# Side-chain swaps in a minibinder against a Streptomyces PEP-utilising enzyme domain

The binder covered an exposed β-strand edge, with a helix on one side and a largely hydrophobic stretch of sheet on the other. That surface belongs to a PEP-utilising enzyme C-terminal domain-containing protein from Streptomyces sp. ISL-100.

Target sequence: MSLPFINDERELDQVFDALAVEHPDAWGVFVETPAAVDRLPQMLGRGISAVNVGTKDLVQFILAADRLNRDAAHFYDTQHASVLGALERVVRTGSAHGVRAKVFSLAQDLDCYRAVLPADTEYMICAHELTQCTDDSPPEEP

Starting binder, 86 residues: PSSLEKFNISGASIVEFDGEPSFEVELIDEDGNKIYFIIPLNEVPGVNKDGLLDKVREEFSKVIDDEEILDEKIDQLREILDEVMN

Structure prediction before any mutation:
Amino acid sequence: MSLPFINDERELDQVFDALAVEHPDAWGVFVETPAAVDRLPQMLGRGISAVNVGTKDLVQFILAADRLNRDAAHFYDTQHASVLGALERVVRTGSAHGVRAKVFSLAQDLDCYRAVLPADTEYMICAHELTQCTDDSPPEEP
Amino acid sequence: PSSLEKFNISGASIVEFDGEPSFEVELIDEDGNKIYFIIPLNEVPGVNKDGLLDKVREEFSKVIDDEEILDEKIDQLREILDEVMN
């Protein structure tokens, strides 16, 4: 079971205390913020066994983008050099602790991510994210 | 063209994703690298073999242009679903 939007080991400890968790190794986290990227080693030190990268939110926080807001959507770039660097840090940090990270990816980003991330990286592709999607409203034709 | 064409379906299961029951398809390439494809069950027309196969085919057709490869993927998934869904 993986916890969303955990920024650091202190927040992880608070959740574990609140839930009376006895087996941290049954748990994981979603890395969805730059703070979580930086503090991942400390969170892994708590004995969690899964790391998932919430790439959509991470891209938005890294680039100050909002994929659903027309004023900020042009900043949204899943292949930006800073995004790629953060993904690599998470994957390599996980590997250093014996945990294989799963990177959430658009299908269109898979080739790009596979070219820069370690070969044994695992990817998660959500159905509604196979193509670029803005919202549930009908989009105009290109 | 999509990297998905290089991957073969190796598993399927029902999982909880972001608080929603979801259908997960595991894909693996010849080197053992894995990709997971996830569909929330509320997007499937009927939670049964045919509904799952139809939804996966619909989504894969958006990124797989080769109809023979698409048919092969759906046949792989059908075979797995026959084993895990009585």
């Amino acid at each position: 079971m993986s916890l969303p939007f955990i920024n650091d080991e202190r927040e992880l400890d608070q959740v574990f205390d609140a839930l009376a968790v006895e087996h941290p190794d049954a748990w994981g986290v979603f890395v969805e913020t730059p703070a979580a990227v930086d503090r991942l080693p400390q969170m892994l030190g708590r004995g969690i066994s899964a790391v998932n990268v919430g790439t959509k939110d991470l891209v938005q926080f890294i680039l100050a983008a909002d994929r659903l807001n027309r004023d900020a959507a042009h900043f949204y770039d899943t292949q930006h050099a800073s995004v790629l660097g953060a993904l690599e840090r998470v994957v390599r940090t996980g590997s250093a602790h014996g945990v294989r990270a799963k990177v959430f990816s658009l299908a269109q980003d898979l080739d790009c991510y596979r070219a820069v991330l370690p070969a044994d990286t695992e990817y998660m592709i959500c159905a509604h994210e196979l193509t670029q999607c803005t919202d549930d409203s009908p989009p105009e034709e290109p | 063209p999509s990297s998905l064409e290089k991957f073969n379906i190796s598993g399927a299961s029902i999982v909880e994703f972001d608080g929603e029951p979801s259908f997960e398809v595991e894909l693996i390439d010849e080197d053992g690298n894995k990709i997971y494809f996830i569909i929330p069950l509320n997007e499937v027309p009927g939670v049964n073999k045919d509904g799952l196969l139809d939804k996966v085919r619909e989504e894969f057709s958006k990124v797989i242009d080769d109809e023979e490869i698409l048919d092969e993927k759906i046949d792989q998934l059908r075979e797995i679903l026959d084993e895990v869904m009585n």

At the outset, the binder's third strand ran along that edge, with Y36 and I38 making backbone hydrogen bonds to the target segment from Y123 to A127. Its N-terminal loop rested against the target helix carrying L110, D111 and R114.

All structures and binding changes here were computed, not measured, and reflect how a prediction model rated each interface. Each mutant was built on the best design so far, the incumbent, and compared with it.

## 1. F7W/I39Q

F7W/I39Q scored about level with the starting design, which stayed the incumbent. In the N-terminal loop, tryptophan lay against target R114 as phenylalanine had, and on strand 3 glutamine took over isoleucine's contact with target A127. Both positions kept their partners, which may explain the tie.

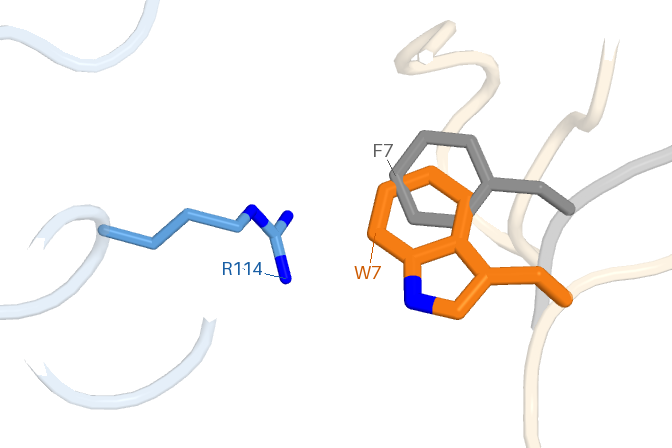
F7W beside target R114, with the old side chain in gray, the new one in orange and the target in blue. The close-ups each come from a single predicted structure, whose polar contacts are dashed; the text follows the consensus of the predictions, so the two can differ.

## 2. D29T/Y36F

D29T/Y36F was predicted to bind better and became the incumbent. Threonine on strand 2 gave up the salt bridge to target R114, but binder E30 formed one instead. On strand 3, F36 kept tyrosine's backbone bonds and its packing against target K102 and M124, and added E122. The hydroxyl seemed dispensable, though either swap could have supplied the gain.

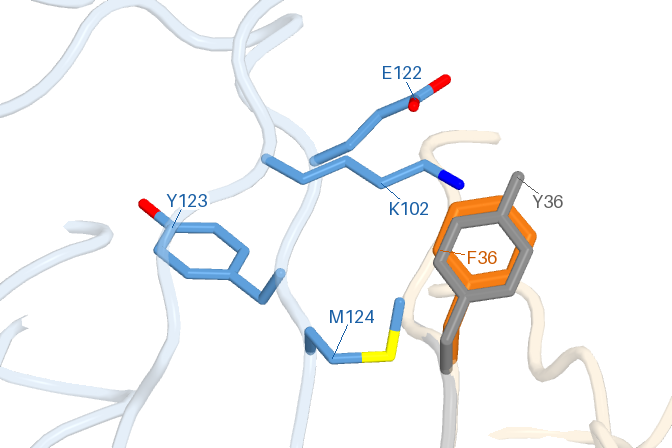
Y36F with target K102, E122, Y123 and M124.

## 3. F36M/V63T

F36M/V63T scored below the incumbent. Methionine held the strand pairing and target M124 but lost K102 and E122, whose long side chains may pack better against a flat ring. The binder also shifted, and position 63 in helix 1 moved from target L130 to A107.

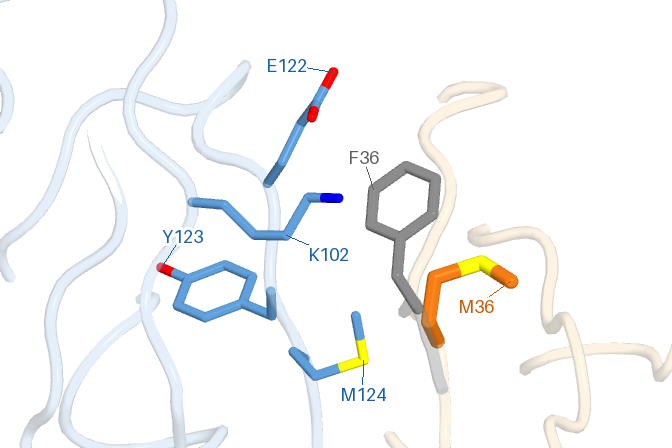
F36M with target K102, E122, Y123 and M124.

## 4. S3A/N33G

S3A/N33G scored above the incumbent, and both swaps were kept. In the N-terminal loop, alanine traded serine's hydrogen bond to target D111 for nonpolar contact with L110. Early in strand 3, asparagine had bonded to the backbone of target A119 and leaned on D120; glycine bonded to A119 through its own backbone, perhaps helped by its flexibility. Binder K6 gained a salt bridge to target D111 as E30 lost its bridge to R114.

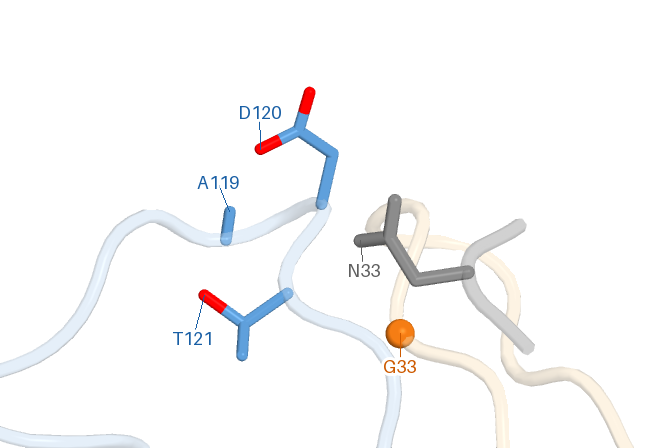
N33G beside target A119, D120 and T121.

## 5. F37L/V63N

With F37L/V63N, the design was predicted to bind worse. On strand 3, leucine still met target I125 and A127 but fell short of L130, which the ring had reached. Asparagine in helix 1 lost valine's contacts with target L130 and T131. Both swaps thus withdrew packing from the same patch, a plausible cause of the loss.

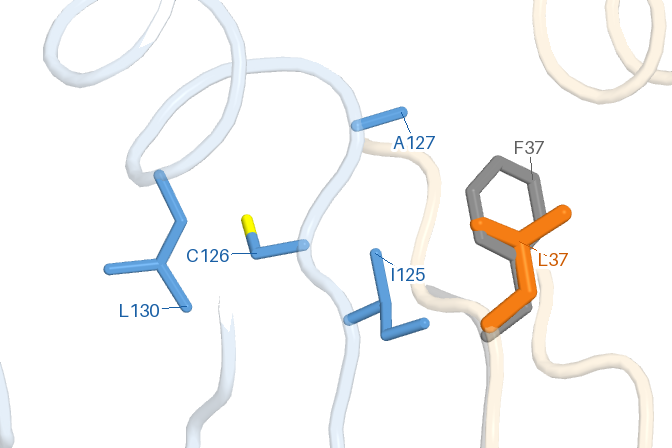
F37L with target I125, C126, A127 and L130.

## 6. F37L/E79K

F37L/E79K also scored below the incumbent. This time leucine retained target I125, A127 and L130, while position 79 in helix 2 had no lasting target contact before or after. Binder F17 lost target M124, but the contacts offered no clear explanation. Suspicion fell on the recurring F37L, although an effect of the charge reversal remained possible.

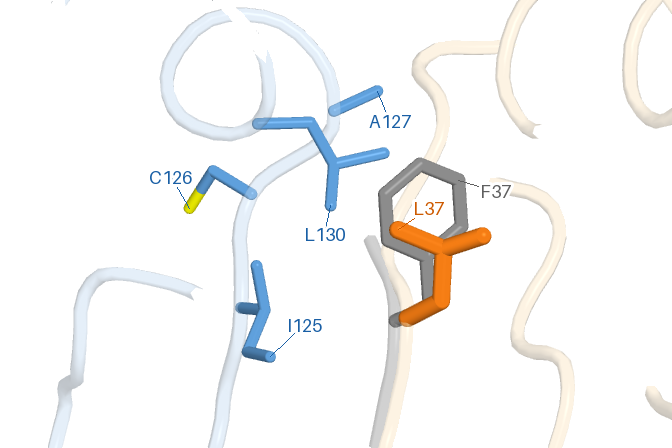
F37L against target I125, C126, A127 and L130.

## 7. I35D/F36H

I35D/F36H was predicted to bind far worse. In the incumbent's strand 3, I35 had covered target L110 and I125, and F36 had lain across K102, E122 and M124. The mutant could not be placed reliably, so its contacts were unknown. Burying a carboxylate among hydrophobic side chains was probably costly, and the more polar ring may have added to that.

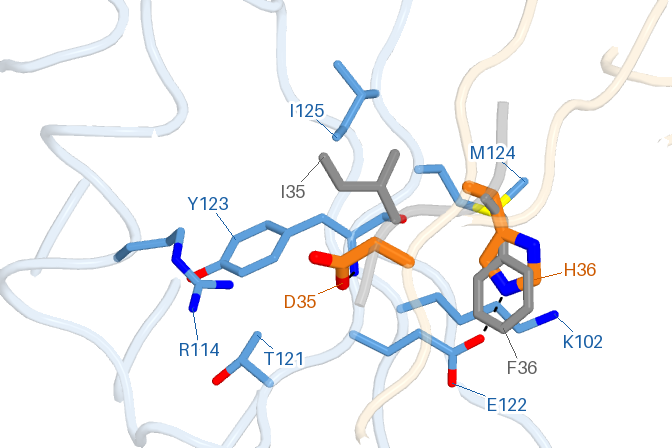
I35D and F36H with target K102, R114 and T121 through I125.

## 8. L4F/D54S

L4F/D54S scored above the incumbent and replaced it. Leucine in the N-terminal loop had only grazed target L110, whereas phenylalanine settled onto both L110 and I125. Binder A3 gained a backbone hydrogen bond to target D111, though the K6 salt bridge and I35's contact with L110 went. Position 54 in helix 1 stayed off the interface, making the ring's added hydrophobic coverage the likelier, but unproven, cause.

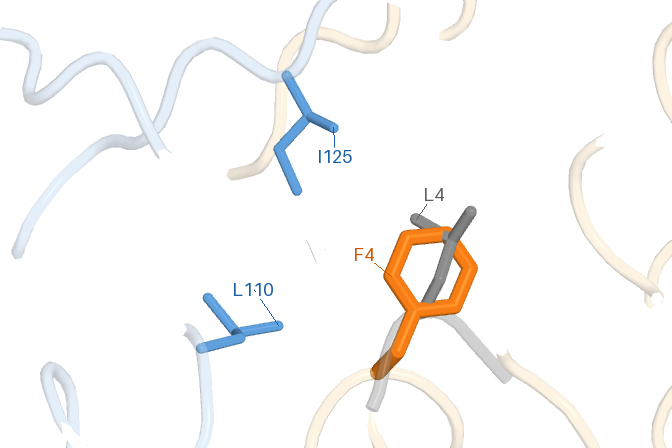
L4F with target L110 and I125.

## 9. P1E/F7L

P1E/F7L scored far below the incumbent. Proline had brushed target D111 and F7 had rested on R114, but neither replacement in this loop held a contact. The backbone bonds from binder G33 and K34 to target A119 and T121 also disappeared. Leucine may have been a poor substitute for an aromatic face against arginine, and glutamate may have been unwelcome near D111.

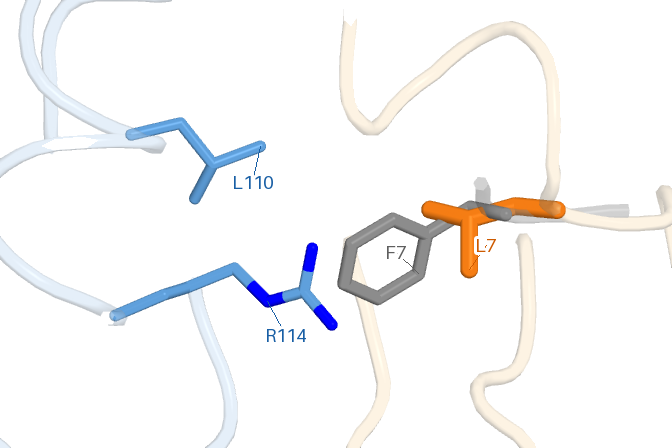
F7L with target L110 and R114.

## 10. F7W/F36M

For F7W/F36M, predicted binding was far worse. Tryptophan kept target R114 and added L110, while methionine again lost K102 and E122. The backbone bonds to target A119 and T121 were lost too. Since F7W had been tolerated in mutant 1, removing the ring at 36 looked the more likely cause, although the background had changed.

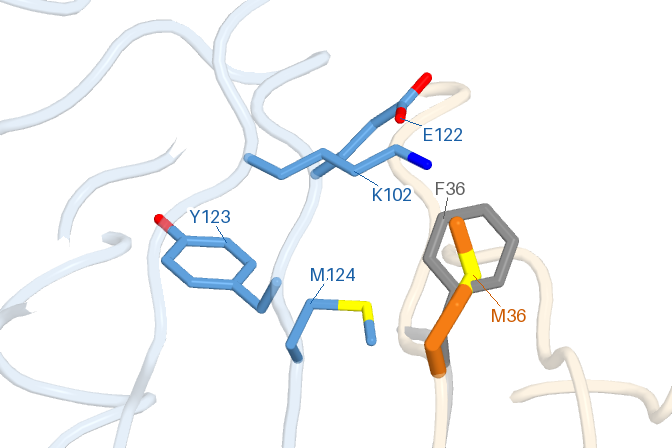
F36M beside target K102, E122, Y123 and M124.

## 11. F17W/I38W

F17W/I38W scored far below the incumbent. On strand 1, position 17 kept target F104 and M124 but exchanged C126 for the target's F30. On strand 3, position 38 exchanged target M124 for F104 and kept its backbone pairing. Farther away, hydrogen bonds to target D111, A119 and T121 vanished, suggesting that the extra bulk had changed how the binder sat.

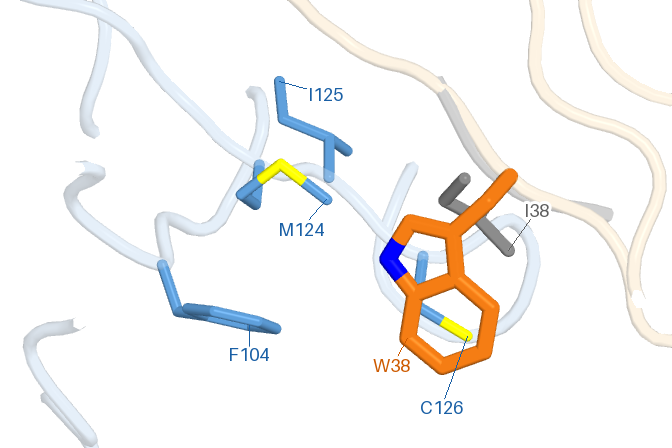
I38W with target F104, M124, I125 and C126.

## 12. D31K/I38W

D31K/I38W was likewise predicted to bind far worse. Loop residue 31 touched target A119 with either charge, and W38 added F104 to isoleucine's contacts with M124 and C126. Yet the hydrogen bonds to target D111 and A119 went again, and binder F17 lost C126. Crowding by W38 would fit both mutants, though it was never tested alone.

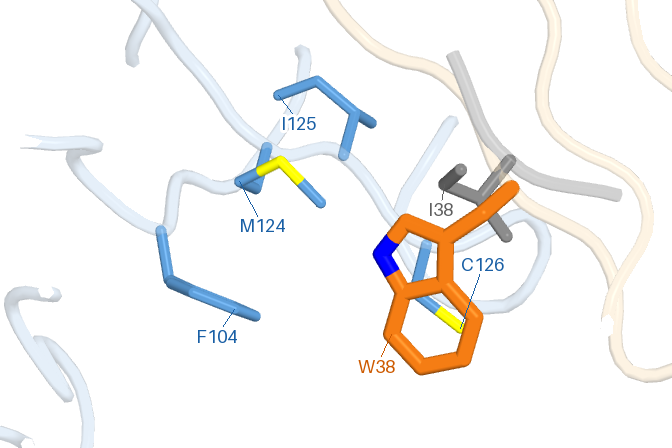
I38W against target F104, M124, I125 and C126.

## 13. K34E/I35V

The K34E/I35V mutant scored far below the incumbent. Strand 3 kept its backbone bonds to target T121 and Y123, but position 34 now set a negative charge beside target E122. Valine retained target I125 and also met L110 and Y123. With packing preserved, charge repulsion was the more apparent explanation.

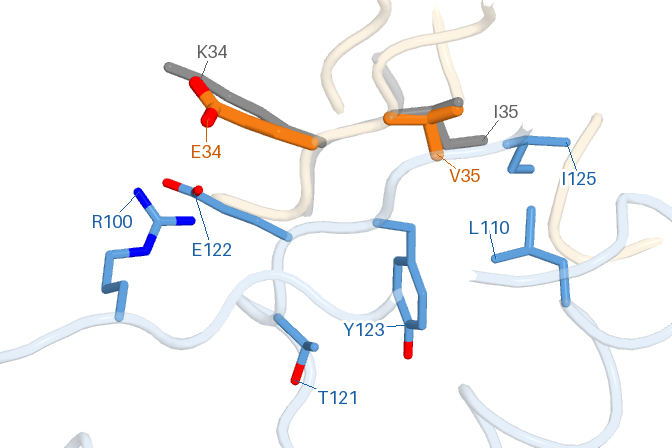
K34E and I35V with target R100, L110, T121, E122, Y123 and I125.

## 14. G32K/G33K

G32K/G33K was predicted to bind far worse, and no trustworthy arrangement of the complex emerged. At the start of strand 3, G32 had skimmed target R100, A119 and D120, while G33 had bonded to the A119 backbone. Lysines may have lacked room there or disfavored backbone angles that glycine adopts easily.

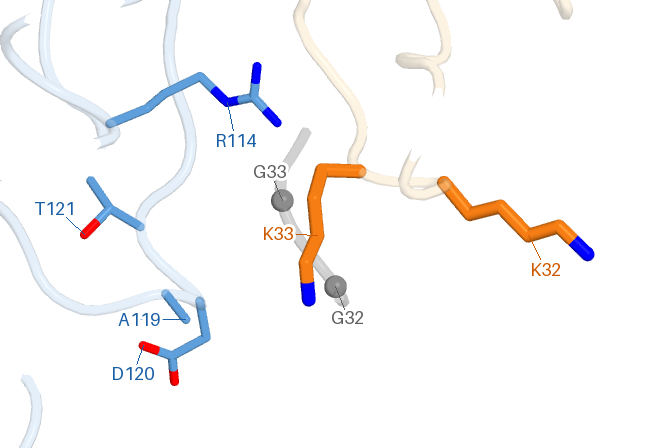
G32K and G33K with target R114, A119, D120 and T121.

## 15. A3L/I39R

A3L/I39R scored far below the incumbent. Leucine in the N-terminal loop kept target L110 and D111 and reached R114, but lost the backbone hydrogen bond to D111. Arginine on strand 3 pressed against target A127, which isoleucine had only brushed. The bonds to target A119 and T121 also went, so the larger side chains may have gained contact at the expense of backbone fit.

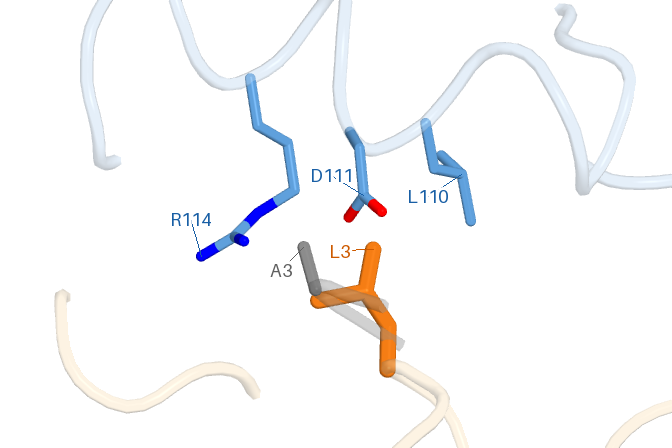
A3L with target L110, D111 and R114.

## 16. F7Y/K73R

F7Y/K73R was predicted to bind better and was carried forward. Tyrosine preserved the loop's aromatic packing against target R114 and added a hydrogen bond to it, although binder K6 now brought a like charge near that arginine. Position 73 in helix 2 lay off the interface with either residue, so the new hydroxyl was the more plausible contributor.

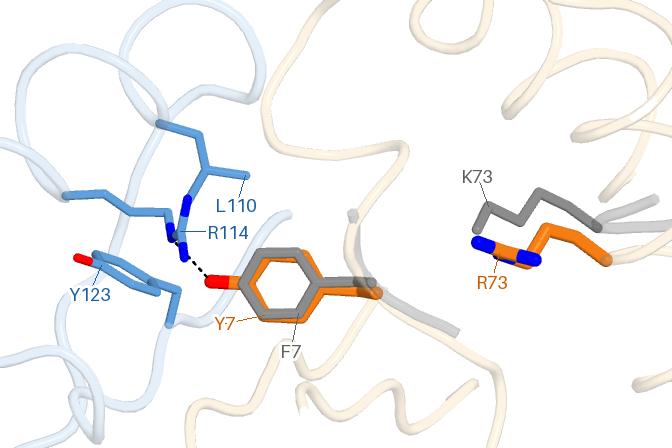
F7Y and K73R, with target L110, R114 and Y123.

## 17. I35L/F37L

I35L/F37L scored far below the incumbent. On strand 3, L35 kept target I125 but traded L110 for Y123, and L37 added L130 to I125 and A127. Binder K34 lost its backbone bond to target T121, while D31 and I38 came away from target A119 and C126. Both swaps conserved hydrophobicity, so shape probably mattered, as might leucine's weaker preference for strands.

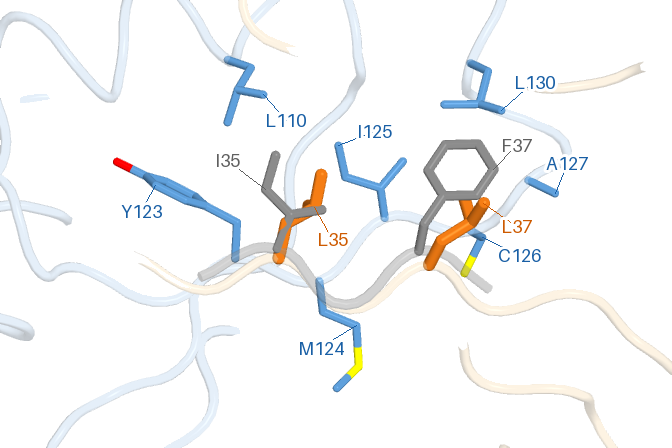
I35L and F37L with target L110, Y123 through A127, and L130.

## What this target wants from a binder

The best design was mutant 16, which carried S3A/L4F/F7Y/D29T/N33G/Y36F/D54S/K73R. It was predicted to bind far better than the start, with a confidently modelled interface.

Final binder: PSAFEKYNISGASIVEFDGEPSFEVELITEDGGKIFFIIPLNEVPGVNKDGLLSKVREEFSKVIDDEEILDERIDQLREILDEVMN

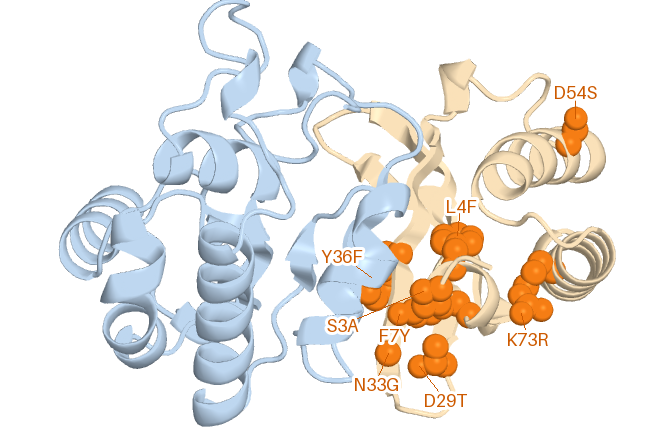
The whole final complex, with the target in pale blue, the binder in pale orange and side chains that differ from the start as orange spheres.

The predictions favored a binder that extended the target's sheet, pairing the backbones of K34, F36 and I38 with target T121, Y123, I125 and A127. Because swaps came in pairs, the side-chain preferences remain inferences. Along that strand they pointed to lysine at 34 beside target E122, isoleucine at 35 and phenylalanine at 37 over target I125, phenylalanine at 36 across target K102, E122 and M124, and isoleucine at 38 sharing target M124 and C126 with binder F17. Glycines at 32 and 33 suited the strand's entry.

Against the target helix, the predictions favored a small alanine at 3, phenylalanine at 4 spanning target L110 and I125, and an aromatic residue at 7, preferably tyrosine, on target R114. They disfavored designs with acids at 34 or 35, lysines at 32 and 33, extra bulk at 3 or 38, or no ring at 7, 36 or 37. Added side-chain contacts did not rescue the mutants in which the strand pairing frayed.